A tyrosine in a loop of ribosome-binding factor A from Desulfobacterales stands out at this site, its ring surrounded by hydrophobic side chains from the starting design, an 85-residue minibinder.

Target: MKSYKRSSRVQSKILSSVADLIKKKVNDPRLEMATVTGVKMSDDLHDAYIYFTVYSTGSDRKRLQDEAMEGFDSASGFIRKLLAKQLGVRYMPKIRFIHDI

Starting design: QFHLQNQPQDQLIILIQQKIDGLELFIKKHPGLTNIAPELERLLQRSKDLFKRVKKAGDDEEELFAIEIEKYRIIEEFLEVINAQ

A model of the two together, with the target as the first chain:
């Protein structure tokens, strides 16, 4: 199995699950204006980087970015648990949220 | 700083839909921004046109990367417009 094909499949599953959780299931107002811009796996598949941005006015942007990061951190265990069930993997990669743009 | 990636079609479809949903929600929650509303609607329409474009791209890697770039350009322009408020 080529590593790029496994990582792409895992990236797609992580992306769809996180996007769905943000939009439909995680009821955290800090994440309301957040959107996912990308997912990247490390080469060894031990880390997943989830890139996001926040749609906000200029006066609120820094505060809302910080709040979104806190919301993602508080939800990360729940997100990892759901993804582990969906992916069927023995060990779930460590999930890291990175502000993009 | 953009984190541009060589995204396959299935991932770009999800990312662009997520972007459209976020733009629509922002517009809905900020009805008082009437001075920029036409510009926001044009950016939203550009995003919807990009969604149609990605649906037709298949495995064309050059087209998919061009779509990745346009995705970020639309986000950047939208942020510039709303951050000025």
């Amino acid at each position: 199995m080529k590593s790029y094909k496994r990582s792409s499949r895992v990236q797609s599953k992580i992306l769809s699950s996180v996007a769905d959780l943000i939009k439909k299931k995680v009821n955290d107002p800090r994440l309301e204006m957040a959107t996912v811009t990308g997912v990247k796996m490390s080469d060894d598949l031990h880390d997943a980087y989830i890139y996001f941005t926040v749609y906000s006015t200029g006066s609120d942007r820094k505060r809302l970015q910080d709040e979104a990061m806190e919301g993602f951190d508080s939800a990360s265990g729940f997100i990892r648990k759901l993804l582990a069930k969906q992916l069927g993997v023995r060990y779930m990669p460590k999930i890291r949220f990175i502000h993009d743009i | 700083q953009f984190h541009l990636q060589n995204q396959p079609q299935d991932q770009l479809i999800i990312l662009i839909q997520q972007k459209i949903d976020g733009l629509e929600l922002f517009i809905k929650k900020h009805p008082g921004l009437t001075n920029i509303a036409p510009e926001l609607e044009r950016l939203l329409q550009r995003s919807k046109d990009l969604f149609k474009r990605v649906k037709k791209a298949g495995d064309d890697e050059e087209e998919l990367f061009a779509i990745e770039i346009e995705k970020y350009r639309i986000i950047e322009e939208f942020l510039e417009v709303i951050n000025a408020q």

That tyrosine is target Y55. The binder's helix 1 runs past target S12 and L15, across the strand carrying T35 to G38, and on to M33 and Y55. Helix 3 also meets Y55 and joins the binder's N-terminal loop around target D100 and I101. Every structure, gain, loss and tie here is a computational estimate, with nothing measured. Substitutions always refer to the binder, and each variant is built on the best design so far.

## Variant 1

Between Q1M+F2S+L23W and the starting design, the starting design is predicted to be the far better binder. The variant has no reliable placement on the target. Binder F2 loses the ring that rests on target I101, while tryptophan in helix 1 may crowd target Y55. Position 1 is peripheral to begin with.

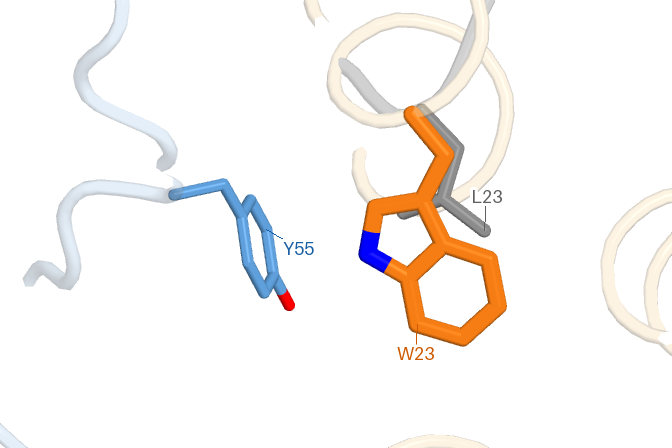
L23W beside target Y55, with the old side chain gray, the new one orange and target residues blue. Each close-up shows one of several predicted models, with close polar atoms joined by dashes; some don't hold up in repeat predictions, and the text doesn't count them.

## Variant 2

Our model estimates that L25Y+F78Y+L79V greatly diminishes binding, and its pose is uncertain. Binder L25 ordinarily lies against target E32 and M33, while F78 and L79 in helix 3 both meet target Y55. The tyrosines bring hydroxyls into greasy contacts, and valine may lack leucine's reach.

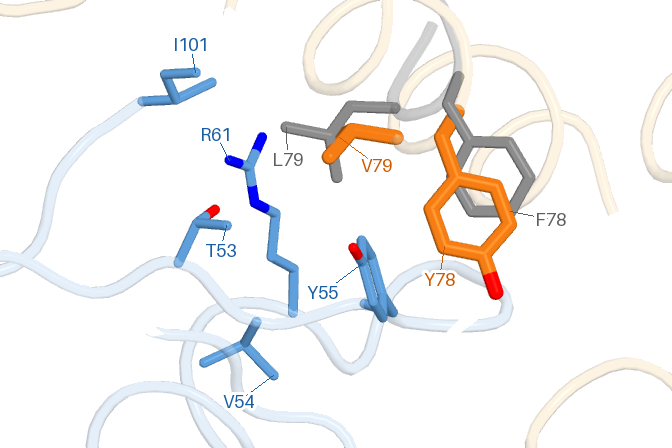
L79V and F78Y with target T53, V54, Y55, R61 and I101.

## Variant 3

In silico, the affinity of Q11Y+Q85L falls far below that of the best design so far, with no dependable pose. Binder Q11 hydrogen-bonds to target S12 and the backbone of S8, which a rigid ring may be unable to reproduce. The terminal Q85, resting on target T57, changes too, so the cause is unresolved.

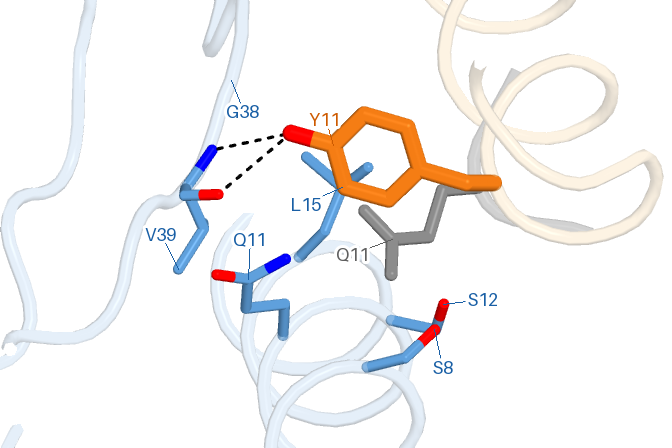
Q11Y with target S8, Q11, S12, L15, G38 and V39.

## Variant 4

Against the best design so far, L15P+G22S is predicted to make a much poorer binder, one that cannot be placed with confidence. Binder L15 sits against target L15, V36, T37 and G38. Proline shortens that side chain and probably distorts helix 1, making it a likelier cause than serine at the edge of target Y55.

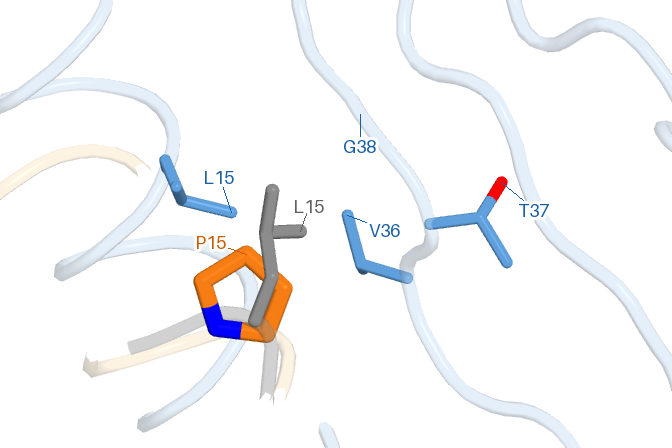
L15P, laid onto the earlier design's pose, with target L15, V36, T37 and G38.

## Variant 5

With Q5W+P8Q+Q11Y in place, predicted binding is far weaker and the pose is again unreliable. Binder Q5 and P8 are loop residues that only graze the target. Q11Y recurs with different partners, which strengthens the suspicion that a ring fits poorly by target S12, without proving it.

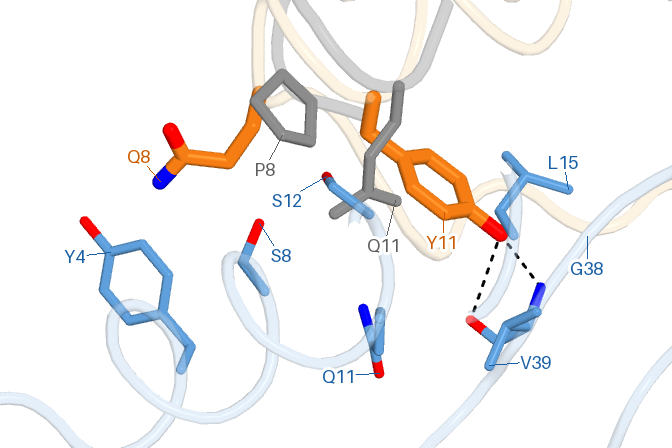
Q11Y and P8Q with target Y4, S8, Q11, S12, L15, G38 and V39.

## Variant 6

Comparing L15M+E76S with the best design so far, the model strongly prefers the latter and finds no convincing pose for the variant. Methionine stays hydrophobic but may fill the space between target L15 and the strand less snugly than branched leucine. Serine also shortens the helix 3 side chain that touches target I101.

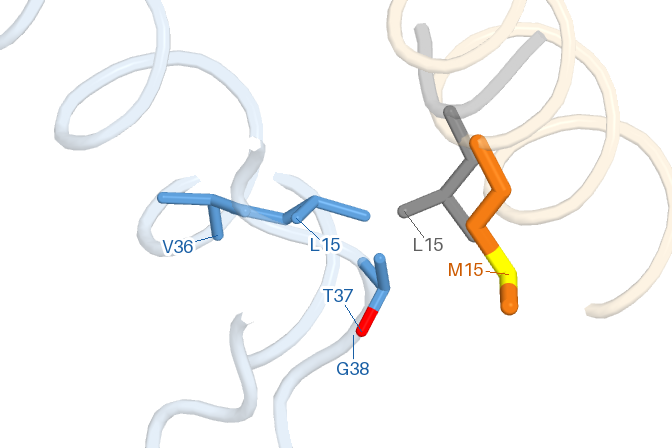
L15M with target L15, V36, T37 and G38.

## Variant 7

Our model estimates that Q1L+K29S+F78S leaves binding about unchanged. Binder L1 has no lasting contact, S29 gives up the salt bridge to target E32, and S78 only brushes target Y55. Binder F2 and L23 also lose their packing, but K19 gains a hydrogen bond to target Y55 and Y72 gains contacts with target T37 and I101, perhaps compensating. Neither the salt bridge nor the F78 ring looks indispensable. The starting design stays.

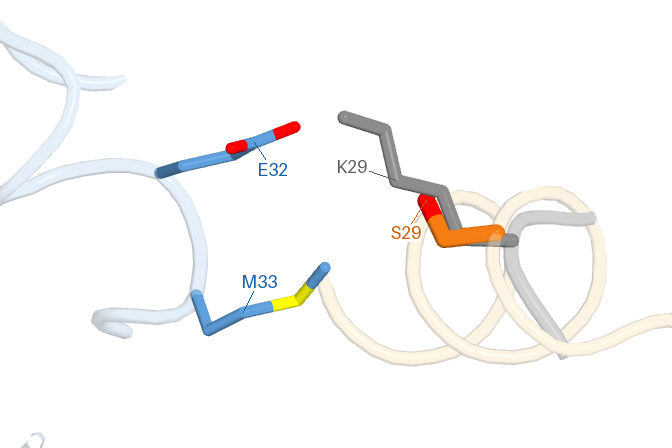
K29S with target E32 and M33.

## Variant 8

In silico, Q1V+F26W+L79E shows a steep decline in affinity and no trustworthy pose. Binder F26 lies between target M33 and Y55, where tryptophan may be too bulky. Glutamate at 79 could in principle pair with target R61, but it also puts a charge where leucine meets target Y55 and I101.

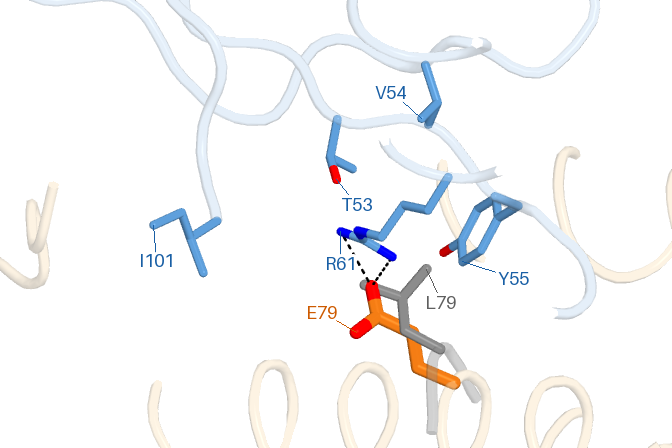
L79E with target T53, V54, Y55, R61 and I101.

## Variant 9

L23Y+Y72F+N83E is predicted to leave the binder far poorer than the best design so far, without a settled pose. Binder F72 lacks the hydroxyl that bonds to target D100, and position 23 again presents a large ring to target Y55. Binder N83 bonds to target G58 through its backbone, so the effect of glutamate there is harder to read.

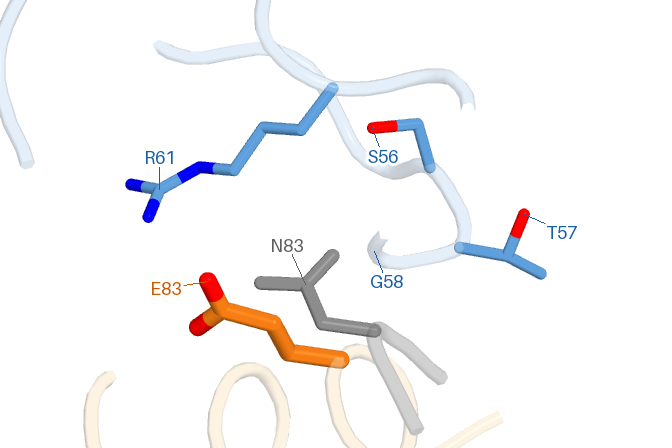
N83E with target S56, T57, G58 and R61.

## Variant 10

With Q18T+L79S+N83E in place, modelled binding is much weaker and the placement doubtful. Binder Q18 touches target A19 and hydrogen-bonds to T35; threonine is shorter and less suited to a helix. Serine at 79 removes most of the hydrophobic bulk against target Y55 and I101, and N83E appears again.

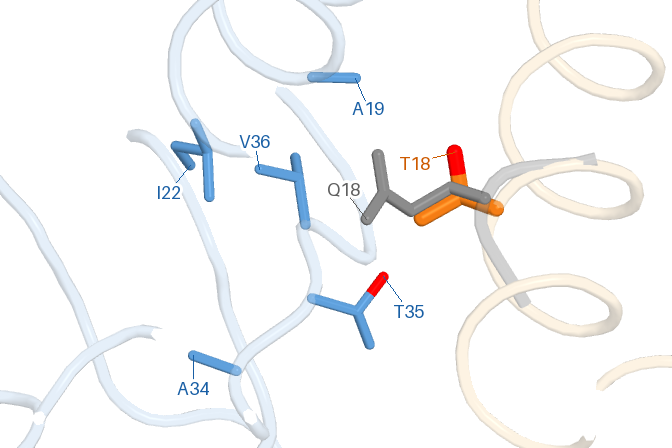
Q18T with target A19, I22, A34, T35 and V36.

## Variant 11

Of Y72A+E76D and the best design so far, the latter is predicted to bind far better. No reliable pose emerges. Alanine removes both the ring against target T37 and the hydrogen bond to target D100, while aspartate draws a negative charge closer to the backbone of helix 3 and may no longer reach target I101.

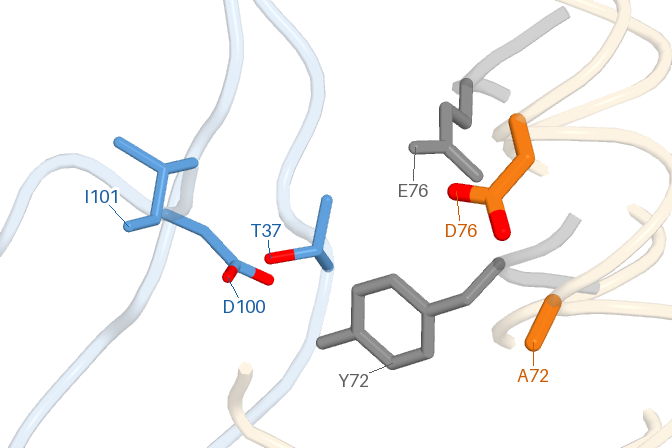
Y72A and E76D with target T37, D100 and I101.

## Variant 12

Our model estimates that Q1K+E76M sharply reduces binding. Binder K1 only skims target D100 despite their opposite charges, and M76 hardly reaches target I101. Farther away, binder H3 stops packing against target D100, and binder L15 loses target V36 and G38. The interface seems to loosen, though these contacts do not explain why.

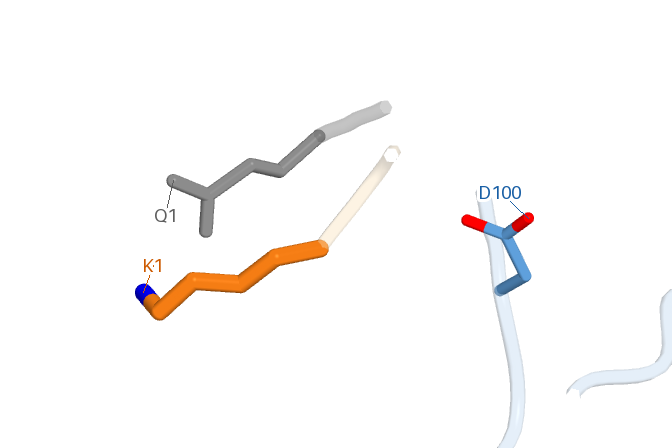
Q1K with target D100.

## Variant 13

In silico, the affinity of I14F+Y72I drops far below the best design so far, and its pose is uncertain. Binder I14 lies against L15 and S16 on the target's helix, where phenylalanine may not have room. Isoleucine at 72, like phenylalanine and alanine before it, cannot hydrogen-bond to target D100 through its side chain.

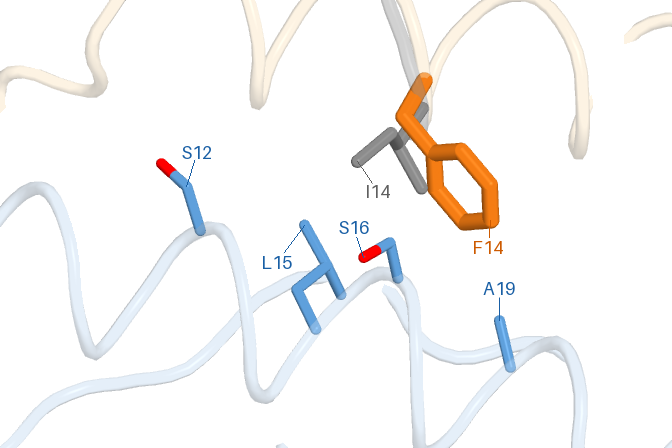
I14F with target S12, L15, S16 and A19.

## Variant 14

Against the best design so far, D10W+D21A+L25F is predicted to give a much poorer binder with no credible placement. Along helix 1, it removes the carboxylates that hydrogen-bond to target S12 and form a salt bridge with target K23. It also puts a ring against target M33, as L25Y does. Any of these could contribute.

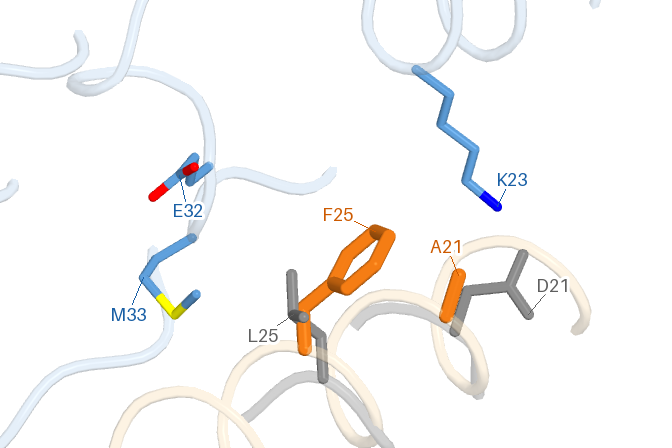
L25F and D21A with target K23, E32 and M33.

## Variant 15

With Q11E+L23M+K29Q in place, predicted binding is stronger than for the best design so far. Binder E11 keeps glutamine's shape, hydrogen-bonding to target Q11 and S12 while still lying against target L15. Flexible M23 retains target Y55, and Q29 replaces the salt bridge to target E32 with a hydrogen bond.

Elsewhere, binder F26 gains target T57 and Y72 gains target I101, while H3, Q18 and E76 each give up some contact. The credit cannot be divided, and all three substitutions are carried forward.

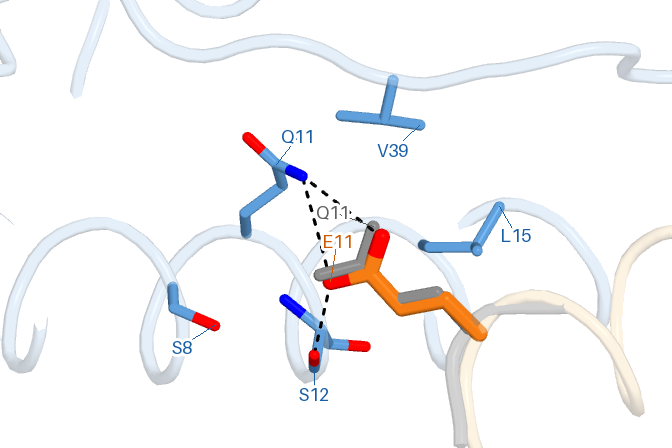
Q11E with target S8, Q11, S12, L15 and V39.

## Variant 16

Of D10E+K19M and the best design so far, the variant is the better predicted binder. Binder D10 now only grazes target S12, and the longer glutamate restores the hydrogen bond. M19 stays at the fringe of target T35 and Y55, so any benefit may come from removing a charge there. Binder Q5 gains target K40 as F2 loses target I101. Both substitutions are kept.

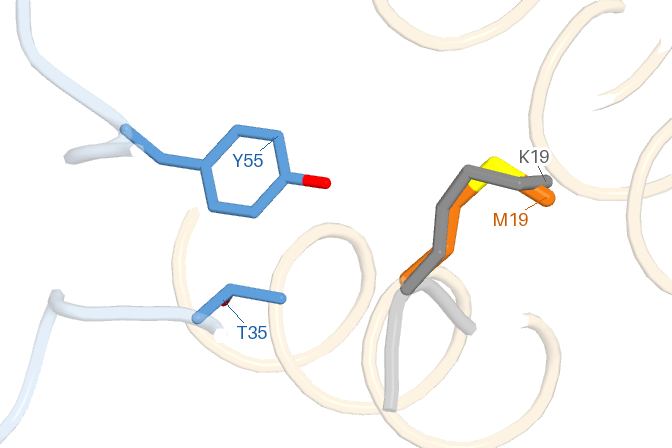
K19M with target T35 and Y55.

## Variant 17

Our model estimates that F26L+F78L diminishes binding. Binder F26 spans target M33, Y55, S56 and T57, whereas leucine reaches only M33, and binder M23 loses target Y55 too. L78 still meets that tyrosine. Since an earlier variant tolerates serine at 78, the smaller side chain at 26 is the likelier cause. Neither substitution is kept.

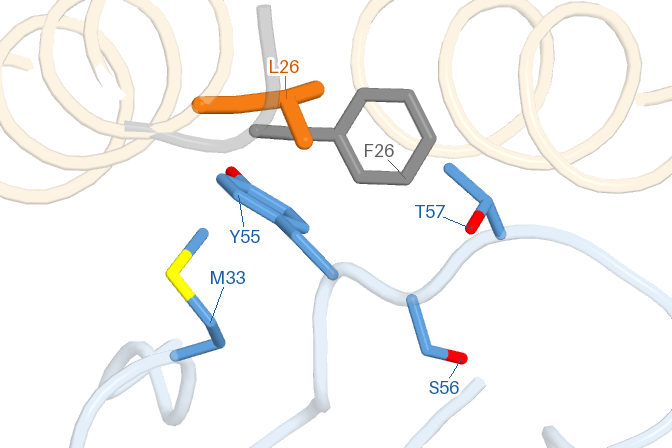
F26L with target M33, Y55, S56 and T57.

## Variant 18

In silico, the affinity of E11I+Q18N is on par with the best design so far. Binder I11 loses the hydrogen bonds to target S12 but fits against target Q11, S12 and L15, suggesting that size matters here more than polarity. The shorter N18 only brushes target A19. New contacts from binder F2, H3 and Q7 may offset the losses. The pair is not carried forward.

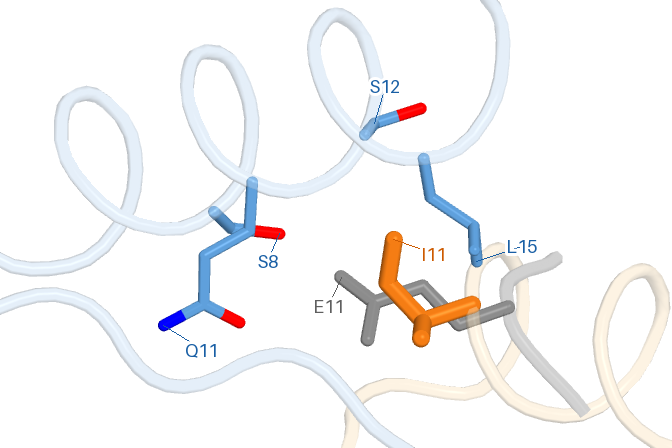
E11I with target S8, Q11, S12 and L15.

## Variant 19

Against the best design so far, Q7Y+Q18L is predicted to make a better binder. Binder Y7 hydrogen-bonds to the backbone of target V39, which Q7 only approaches. L18 keeps the contact with target A19, plausibly a better match for its methyl group, and has a backbone hydrogen bond to target T35. Binder F2 regains target I101, while L25 loses target E32. Both substitutions are kept, with their separate effects unknown.

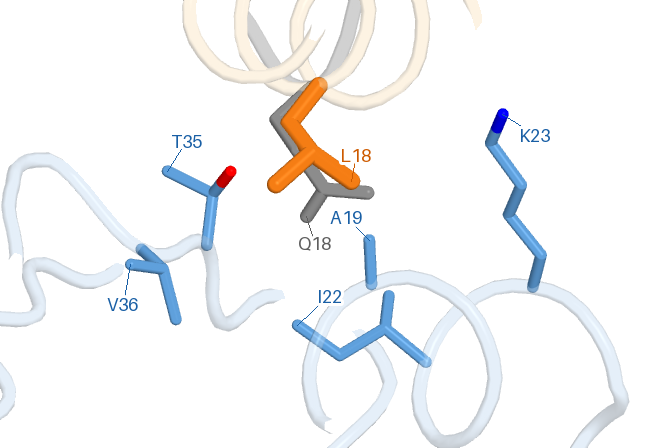
Q18L with target A19, I22, K23, T35 and V36.

## What the target wants

The best design overall is variant 19, carrying Q7Y+D10E+Q11E+Q18L+K19M+L23M+K29Q. It is predicted to bind far better than the starting design, with a confidently modelled interface.

Final design: QFHLQNYPQEELIILIQLMIDGMELFIKQHPGLTNIAPELERLLQRSKDLFKRVKKAGDDEEELFAIEIEKYRIIEEFLEVINAQ

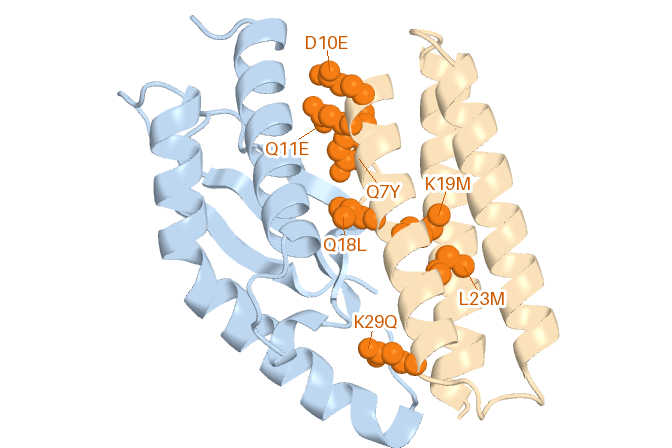
The final complex, with the target pale blue, the binder pale orange and side chains that differ from the start as orange spheres.

Substitutions always come in groups here, so preferences at single positions are inferences. The predictions favor a hydrophobic collar around target Y55, with phenylalanine at binder position 26, methionine at 23 and leucine at 79, supported by I82 and the more forgiving position 78. Across the target's first helix and neighbouring strand, they favor binder I14, L15 and L18. At target D100 and I101, they favor binder Y72, which supplies both a ring and a hydroxyl, alongside H3 and I75.

Around the rim, the favored design has glutamates at 10 and 11 facing target S12, tyrosine at 7 toward target V39, methionine at 19 and glutamine at 29. Position 11 can also accommodate isoleucine.

The predictions argue against aromatic rings at binder positions 11, 14, 23 and 25, a larger or smaller side chain at 26, and proline in helix 1. Every variant that replaces binder L15, Y72, E76 or L79 also has far weaker predicted binding, so those are best left alone, although the contacts offer little explanation for E76.